# Mutating an antibody against a Bacillota nucleotidyl transferase domain

A tyrosine sits among the charged side chains of one target helix, facing the antibody's light chain. It belongs to a mostly helical site on a polymerase nucleotidyl transferase domain-containing protein from Bacillota.

Target sequence: MSRKEYIDTLTLTKDDLYKARRAQAEIRQNGFKQPDESKLVEGLTTFTTVLSLMFKLPTPVTLAAGVISAVGSMIPSDIDTFISVSLNGEDFLDEVYNFLYDNLDYDLVEVKLPFLEFVDEGFRIVQGRGVVTKVHAGNGWILV

Starting antibody Fv: VH: QVQLQESGPGLVKPSETLSLTCTVSGFSLKKYRVHWVRQAPGKGLEWLGVINYKGKTSYNTPFTSRLTISVDTSKNQFSLKLSSVTAADTAVYYCARAYLGVLDHWGQGTLVTVSS VL: EIVLTQSPDFQSVTPKEKVTITCRASQSVEESLHWYQQKPDQSPKLLIKHVDDLHSGIPSRFSGSGSGTDFTLTINSLEAEDAATYYCQQSESRSPTFGQGTKLEIK

Computed backbone of the complex, before any changes:
């Protein structure tokens, strides 16, 4: 039931961002909003490449189990808060995706992301707006 | 509700300039991009270009010398001008809203015929 | 330019049957591949975004799969209203491109 908030700096591709936002949307929809562990495992299966980096648990099965365990210890007002927090994080990931899409010469982005970690369950989610700090173009990094 | 509406003359003479307007509503011009796509009768879809709310554009290579796309954010309007038209430019012209590279809402399209 | 080649160009199909349409890219488009439906005299309509992400309001009989250069749109149990032309589109490059289209007709 312990929760921790912090900033982590990640380097991501456009596809990483889209997969991450979809995986977090699965956590919100099939974890927090309508808890269903088997649906959540199924929904996370195509995003395995980003699970460890973004959410700290490396497989759909372990991440889904962590999320469902966390939901089982929540009061209803907490659940509503985490639905809202998850949406805010998803919106920011989309904003960073659009930034890269508008500038296709950039292949990587360095971004500072605010995380909310469920310490006992061992997973985290992006909880809101971060900051893009660098972008990578073909010949190097550019400060933003 | 998200709406995009193309307007302009349906008939343009060869060698003249085709000029169209896309009027939009129901979405943030800062968050979304507007694309222009055309479709010749009985043919497939052909991407023309894209513009953001600041007026930054990208054009399909064959059209770079003839195509201008612009925006007037105070009127929620996007414009397309295609100069030196020929019969090959006869098509239905669409504007479409894009999110994350995807054209998720399309106008109804307007047929432009290039004929003497 | 990334060329998208669809197969088949045309297919006549029976309601309730499974339909598969393919899209092959001339080079990798990773996951930036989308599907549209266009009925006669109508604008294209988004079906599936980013390979397999079903757009809001689209029936679950539509699904997508693939990665890189080879992609598939599947209609699991065809309905009469699914008679249309289907296009794939890539957004990986500076100039998005469309496949040539696949026309489905009902027998």
């Amino acid at each position: 039931m312990s929760r921790k908030e912090y900033i982590d700096t990640l380097t991501l591709t456009k596809d990483d961002l889209y997969k991450a936002r979809r995986a977090q949307a699965e956590i919100r929809q099939n974890g927090f909003k309508q808890p269903d562990e088997s649906k959540l495992v199924e929904g996370l299966t195509t995003f395995t490449t980003v699970l460890s980096l973004m959410f700290k648990l490396p497989t759909p099965v372990t991440l889904a189990a962590g999320v469902i365990s966390a939901v089982g210890s929540m009061i209803p007002s907490d659940i509503d808060t985490f639905i809202s927090v998850s949406l805010n994080g998803e919106d920011f990931l989309d904003e960073v995706y659009n930034f890269l899409y508008d500038n296709l010469d950039y292949d990587l982005v360095e971004v500072k992301l605010p995380f909310l970690e469920f310490v006992d369950e061992g997973f985290r989610i992006v909880q809101g707006r971060g900051v893009v700090t660098k972008v990578h173009a073909g010949n190097g990094w550019i400060l933003v | 509700q998200v709406q995009l509406q193309e307007s302009g003359p349906g008939l343009v003479k060869p060698s003249e300039t085709l000029s169209l307007t896309c009027t939009v509503s129901g979405f943030s011009l800062k968050k979304y991009r507007v694309h222009w796509v055309r479709q010749a009768p009985g043919k497939g879809l052909e991407w023309l270009g894209v513009i953001n709310y600041k007026g930054k554009t990208s054009y399909n290579t064959p059209f770079t010398s003839r195509l201008t796309i612009s925006v007037d954010t105070s009127k929620n309007q996007f414009s397309l001008k295609l100069s030196s038209v020929t019969a090959a430019d006869t098509a239905v012209y669409y504007c479409a809203r894009a999110y994350l590279g995807v054209l998720d809402h399309w106008g109804q399209g307007t047929l432009v015929t290039v004929s003497s | 330019e990334i060329v998208l080649t669809q197969s088949p160009d045309f297919q006549s199909v029976t309601p309730k049957e499974k339909v598969t349409i393919t899209c092959r890219a001339s080079q990798s488009v990773e996951e930036s591949l989308h599907w549209y439906q266009q009925k006669p005299d109508q604008s294209p309509k988004l079906l599936i975004k980013h390979v397999d992400d079903l757009h809001s309001g689209i029936p679950s009989r539509f699904s997508g799969s693939g990665s890189g250069t080879d992609f598939t749109l599947t209609i699991n149990s065809l309905e009469a209203e699914d008679a249309a032309t289907y296009y794939c589109q890539q957004s990986e490059s500076r100039s998005p491109t469309f496949g040539q289209g696949t026309k489905l007709e009902i027998k």

All structures here are predicted, and all outcomes are computed from their interfaces rather than measured. Each variant is compared with the template, the best design so far. Antibody residues are marked heavy or light and numbered sequentially along each chain.

1. Q: Light H50, in CDR-L2, rests against target Y18 and Y97. Would light H50->L be an upgrade for binding? A: No, a large predicted downgrade. The variant has no reliable pose, so its contacts are unknown. Leucine may be a poor substitute for a flat, polar ring beside these tyrosines.

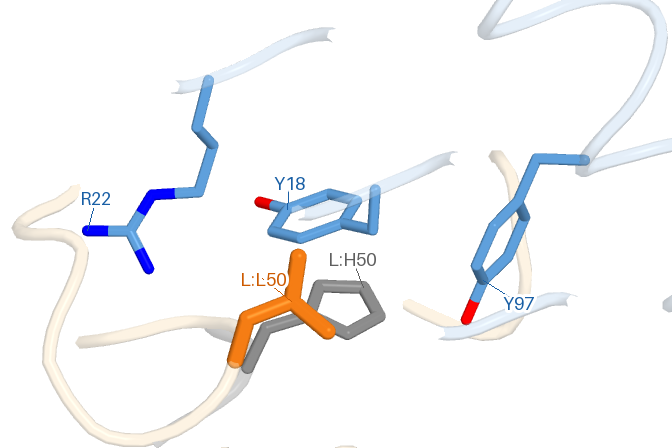
Light H50->L overlaid on the template's pose, with the old side chain gray, the new one orange, and target Y18, R22 and Y97 blue. In every panel, a dashed line is a polar contact in that particular model; the text counts only contacts that most of the models share.

2. Q: Light K49, in the framework, grazes target Y18, and light P96, in CDR-L3, grazes target Y101. Is light K49->H/P96->L enhancing, neutral or detrimental? A: Strongly detrimental to predicted affinity. No convincing complex emerges. Such faint original contacts do not explain the loss, though either residue might help shape the nearby loops.

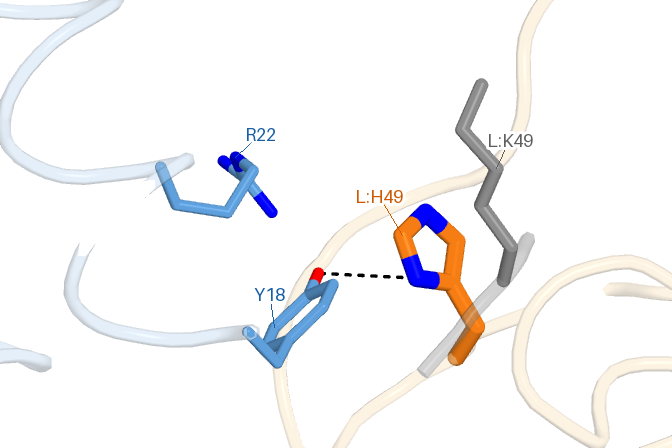
Light K49->H beside target Y18 and R22.

3. Q: Heavy Y99, in CDR-H3, lies against target D94 and hydrogen-bonds to it, while light D52 forms a salt bridge with target R22. What's the verdict on heavy Y99->D/light D52->I? A: Unfavorable, with much weaker binding predicted. The pose is uncertain. Placing an acid near target D94 and removing a partner of target R22 could each hurt.

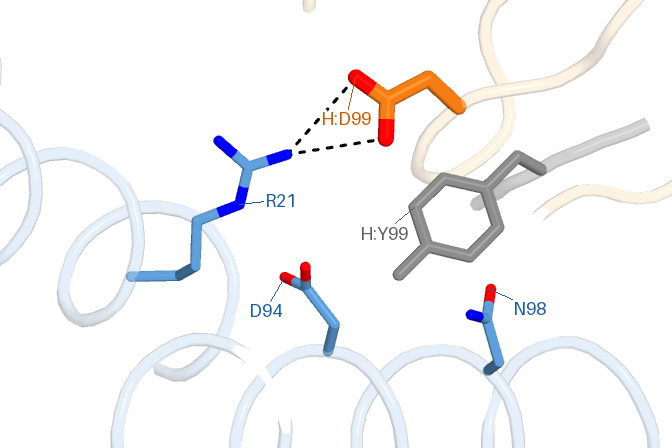
Heavy Y99->D with target R21, D94 and N98.

4. Q: Light E31 touches target D15. Light D53 hydrogen-bonds to target Y18 and sits against target R22 in a salt bridge. Is light E31->D/D53->T likely to harm binding? A: Yes, it is predicted to be very harmful. The antibody cannot be placed reliably. Losing the charge beside target R22 is a plausible cause, but shortening light E31 may also contribute.

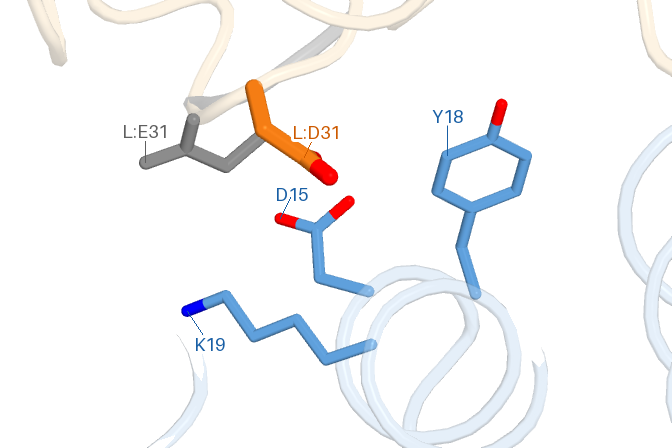
Light E31->D overlaid on the template's pose, with target D15, Y18 and K19.

5. Q: Heavy H35, in CDR-H1, brushes target Y101, and light E30, in CDR-L1, sits near the similarly negative target D15. Does heavy H35->L/light E30->S send binding up, down or flat? A: Up, in the prediction, and both mutations enter the template. Heavy L35 makes no consistent target contact, and light S30 skims target D15. Relief of charge repulsion is a reasonable explanation, although the two mutations cannot be credited separately.

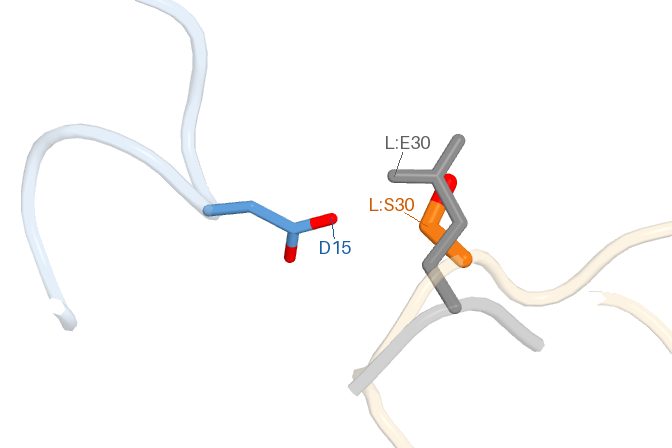
Light E30->S next to target D15.

6. Q: Heavy G101, in CDR-H3, only just reaches target Y97 and Y101. How would you characterise heavy G101->S? A: Improved predicted binding, making this the new template. The serine nestles against both tyrosines and hydrogen-bonds to target Y97. Elsewhere, heavy N52 gains a hydrogen bond to target D102 and heavy L100 meets target R21, while light E92 loses its salt bridge to target K14. A small polar side chain seems to fill space that glycine leaves open.

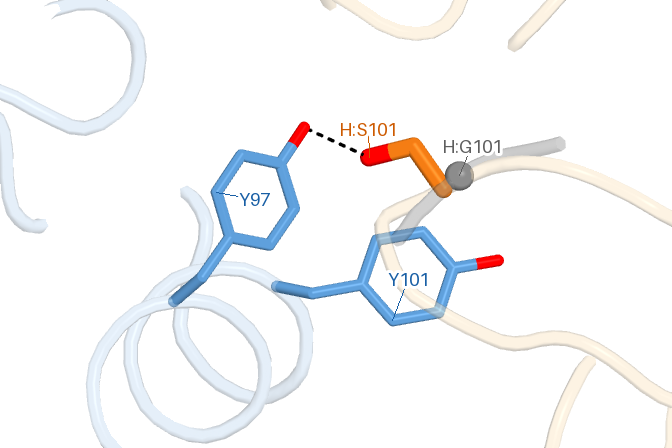
Heavy G101->S with target Y97 and Y101.

7. Q: Heavy L100 lies against target Y18, R21, D94 and Y97, with a backbone hydrogen bond to target N98. Light E31, near the acidic target D15, now forms a salt bridge with target K19. Would heavy L100->G/light E31->Y be an upgrade? A: No, a steep downgrade in modelled binding. There is no trustworthy pose. Glycine probably leaves a gap in the interface, and tyrosine cannot keep the salt bridge, so either could be responsible.

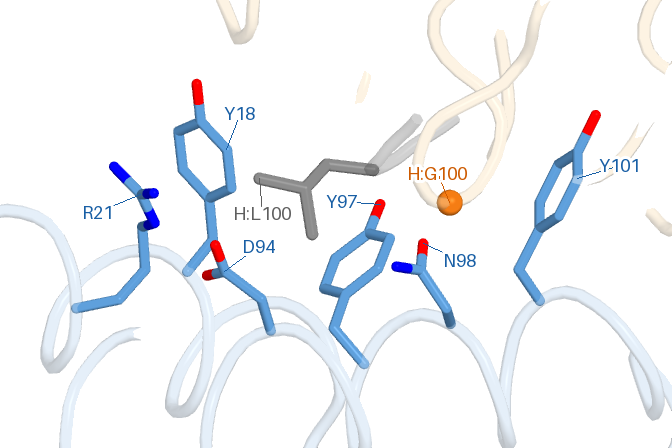
Heavy L100->G overlaid on the template's pose, with target Y18, R21, D94, Y97, N98 and Y101.

8. Q: Heavy L100->Y alone puts a larger side chain where leucine meets target Y18, R21, D94 and Y97. Is that enhancing, neutral or detrimental? A: Highly detrimental to computed affinity. The tyrosine instead lies against target N98 and Y101, hydrogen-bonding to the former. Heavy S101 trades its hold on target Y97 for a hydrogen bond to target Y101, and light K49 approaches the similarly positive target R22. The ring appears too bulky for leucine's place, shifting the interface.

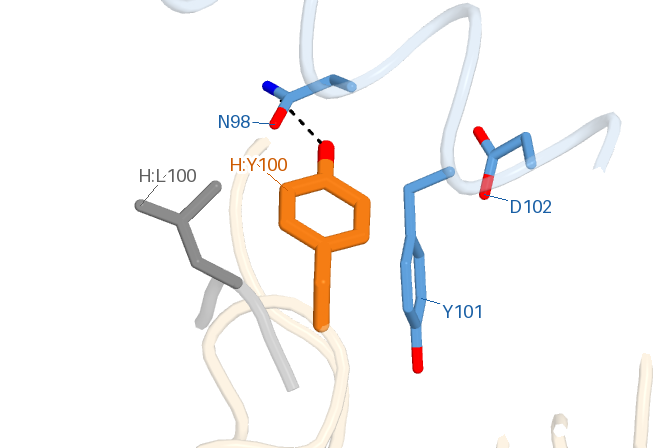
Heavy L100->Y with target N98, Y101 and D102, the template overlaid on the variant's pose.

9. Q: Light H50 still rests on target Y18 and Y97. What's the verdict on light H50->M? A: Unfavorable, with far weaker binding expected. Methionine keeps target Y18 but exchanges target Y97 for D15. Heavy K31 gains a salt bridge to target D91, while light D52 loses its own to target R22. Together with the leucine variant, this suggests that hydrophobic bulk cannot replace the histidine ring.

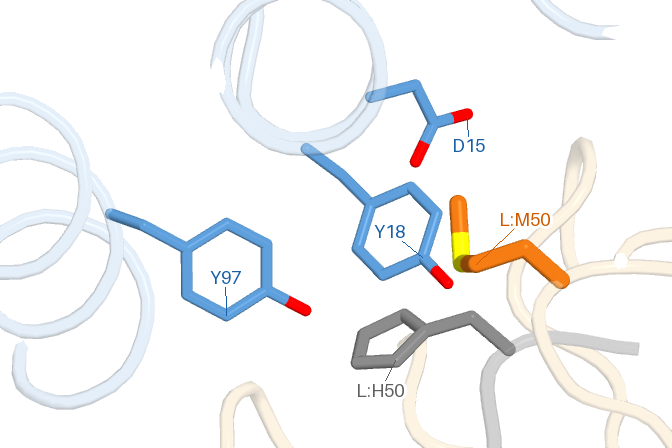
Light H50->M with target D15, Y18 and Y97.

10. Q: Heavy L35 makes only glancing contact with target Y101 in the template. Is heavy L35->K likely to be harmful? A: Yes, predicted binding falls sharply. Lysine adds a hydrogen bond to target Y101, so the contacts do not explain the result. One possibility is that partly burying a charge costs more than the bond repays.

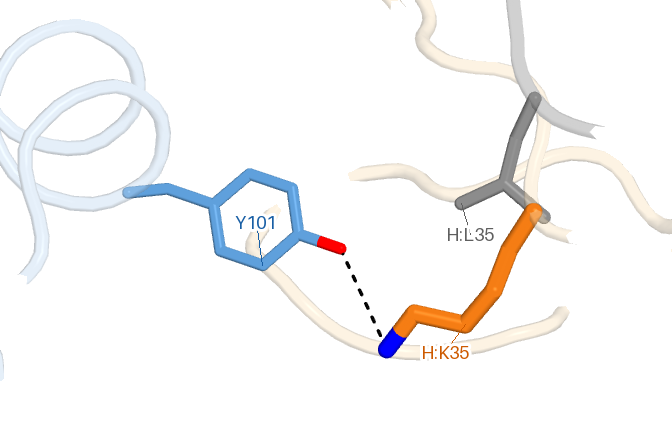
Heavy L35->K beside target Y101.

11. Q: Heavy Y99 hydrogen-bonds to target D94, and heavy L100 fits among target Y18, R21, D94 and Y97. Up, down or flat for heavy Y99->D/L100->G? A: Predicted binding goes far down. The aspartate forms a salt bridge with target R21 and a hydrogen bond with target N98, but sits near the negative target D94. Glycine keeps only the backbone bond to target N98. Repulsion and lost packing probably outweigh the new polar contacts.

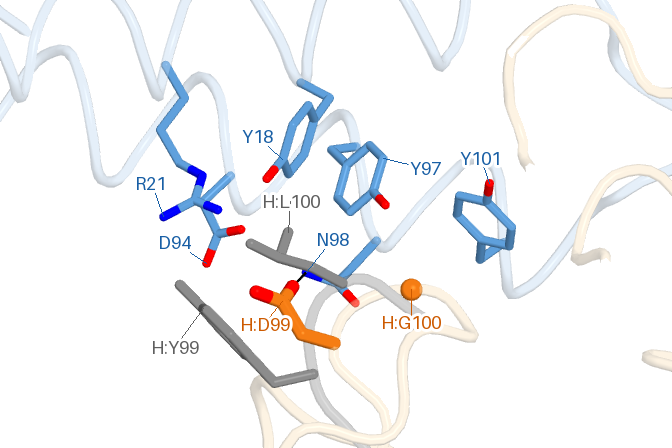
Heavy Y99->D/L100->G with target Y18, R21, D94, Y97, N98 and Y101.

12. Q: Heavy Y99 engages target D94, while heavy S101 sits against target Y97 and Y101. How would you characterise heavy Y99->H/S101->G? A: Impaired binding, by the prediction. Histidine hydrogen-bonds to target N98 instead of D94, and glycine scarcely reaches the tyrosines, although light E92 regains its salt bridge to target K14. Undoing variant 6 likely explains at least part of the decline, leaving histidine's own effect unclear.

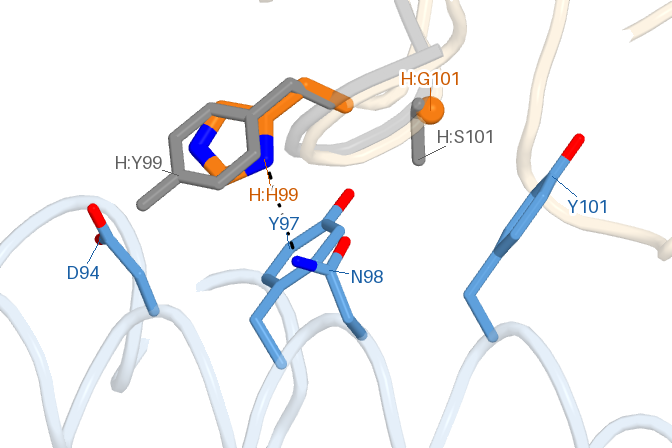
Heavy Y99->H/S101->G with target D94, Y97, N98 and Y101.

13. Q: Heavy S101 hydrogen-bonds to target Y97 and touches target Y101. Suppose we swap in heavy S101->R: is that an upgrade? A: No, a major predicted downgrade. Arginine lies against target Y101 but gives up Y97. Despite some new contacts elsewhere, heavy L100 loses target R21 and its backbone bond to target N98, and light D52 loses its salt bridge to target R22. The space that suits serine is probably too tight for a long, charged side chain.

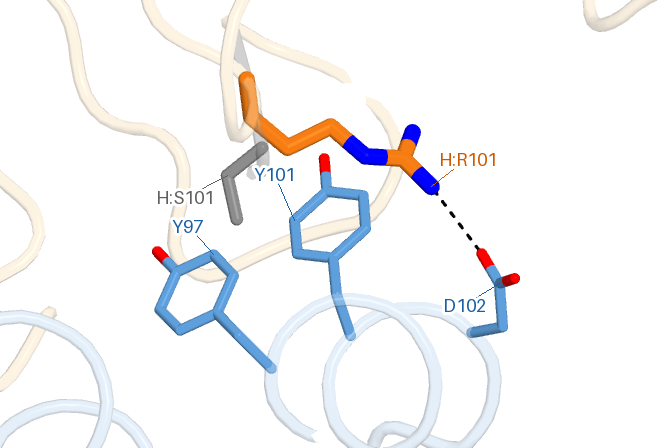
Heavy S101->R with target Y97, Y101 and D102.

14. Q: Light D53 presses against target Y18 and R22, with a hydrogen bond to the first and a salt bridge to the second. Is light D53->L enhancing, neutral or detrimental? A: Severely detrimental to predicted binding. No dependable pose is found. Leucine is roughly aspartate's shape but can make neither polar interaction, suggesting that the carboxylate matters. That also fits the threonine in variant 4.

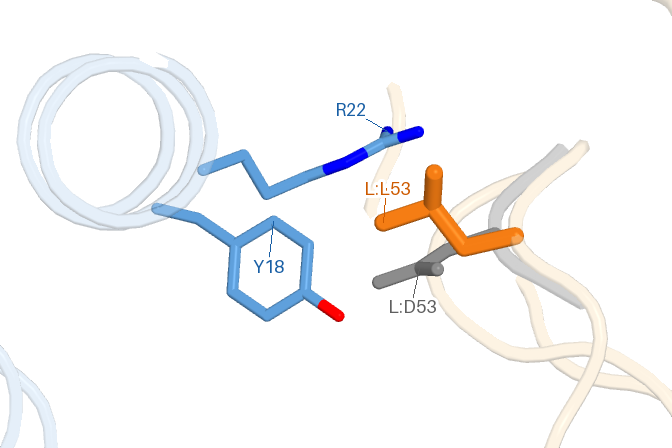
Light D53->L overlaid on the template's pose, with target Y18 and R22.

The best design is variant 6, carrying heavy H35->L/G101->S and light E30->S. Its predicted binding is far better than the starting antibody's, and its interface is modelled with confidence.

Final sequence: VH: QVQLQESGPGLVKPSETLSLTCTVSGFSLKKYRVLWVRQAPGKGLEWLGVINYKGKTSYNTPFTSRLTISVDTSKNQFSLKLSSVTAADTAVYYCARAYLSVLDHWGQGTLVTVSS VL: EIVLTQSPDFQSVTPKEKVTITCRASQSVSESLHWYQQKPDQSPKLLIKHVDDLHSGIPSRFSGSGSGTDFTLTINSLEAEDAATYYCQQSESRSPTFGQGTKLEIK

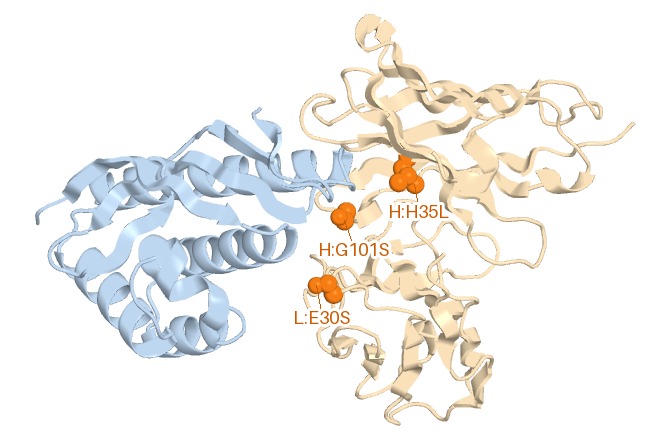
The whole final complex, with the target pale blue, the antibody pale orange and the side chains that differ from the start as orange spheres.

What does this target want from a binder? The predictions favor a closely fitted CDR-H3: leucine at heavy 100 against target Y18, R21, D94 and Y97, and a small, hydrogen-bonding serine at heavy 101 beside target Y97 and Y101. Heavy Y99 adds a hydrogen bond to target D94, though it is never changed alone. In CDR-L2, they favor a histidine ring at light 50 against target Y18 and Y97, and acids at light 52 and 53 facing target R22, with firmer evidence for light 53.

Neutral residues at light 30 and heavy 35 are favored as a pair, and light S30 hydrogen-bonds to target D15 in the final model. Other polar contacts are modelled but untested: heavy R33 and N52 with target D102, heavy K56 with target N103, and light R94 with target D105.

The predictions argue against extra bulk at heavy 100 or 101, lysine at heavy 35, and hydrophobic chains in place of light H50 or D53. Glycine at heavy 100 and an acid at heavy 99 also look worth avoiding, although each appears only alongside another mutation.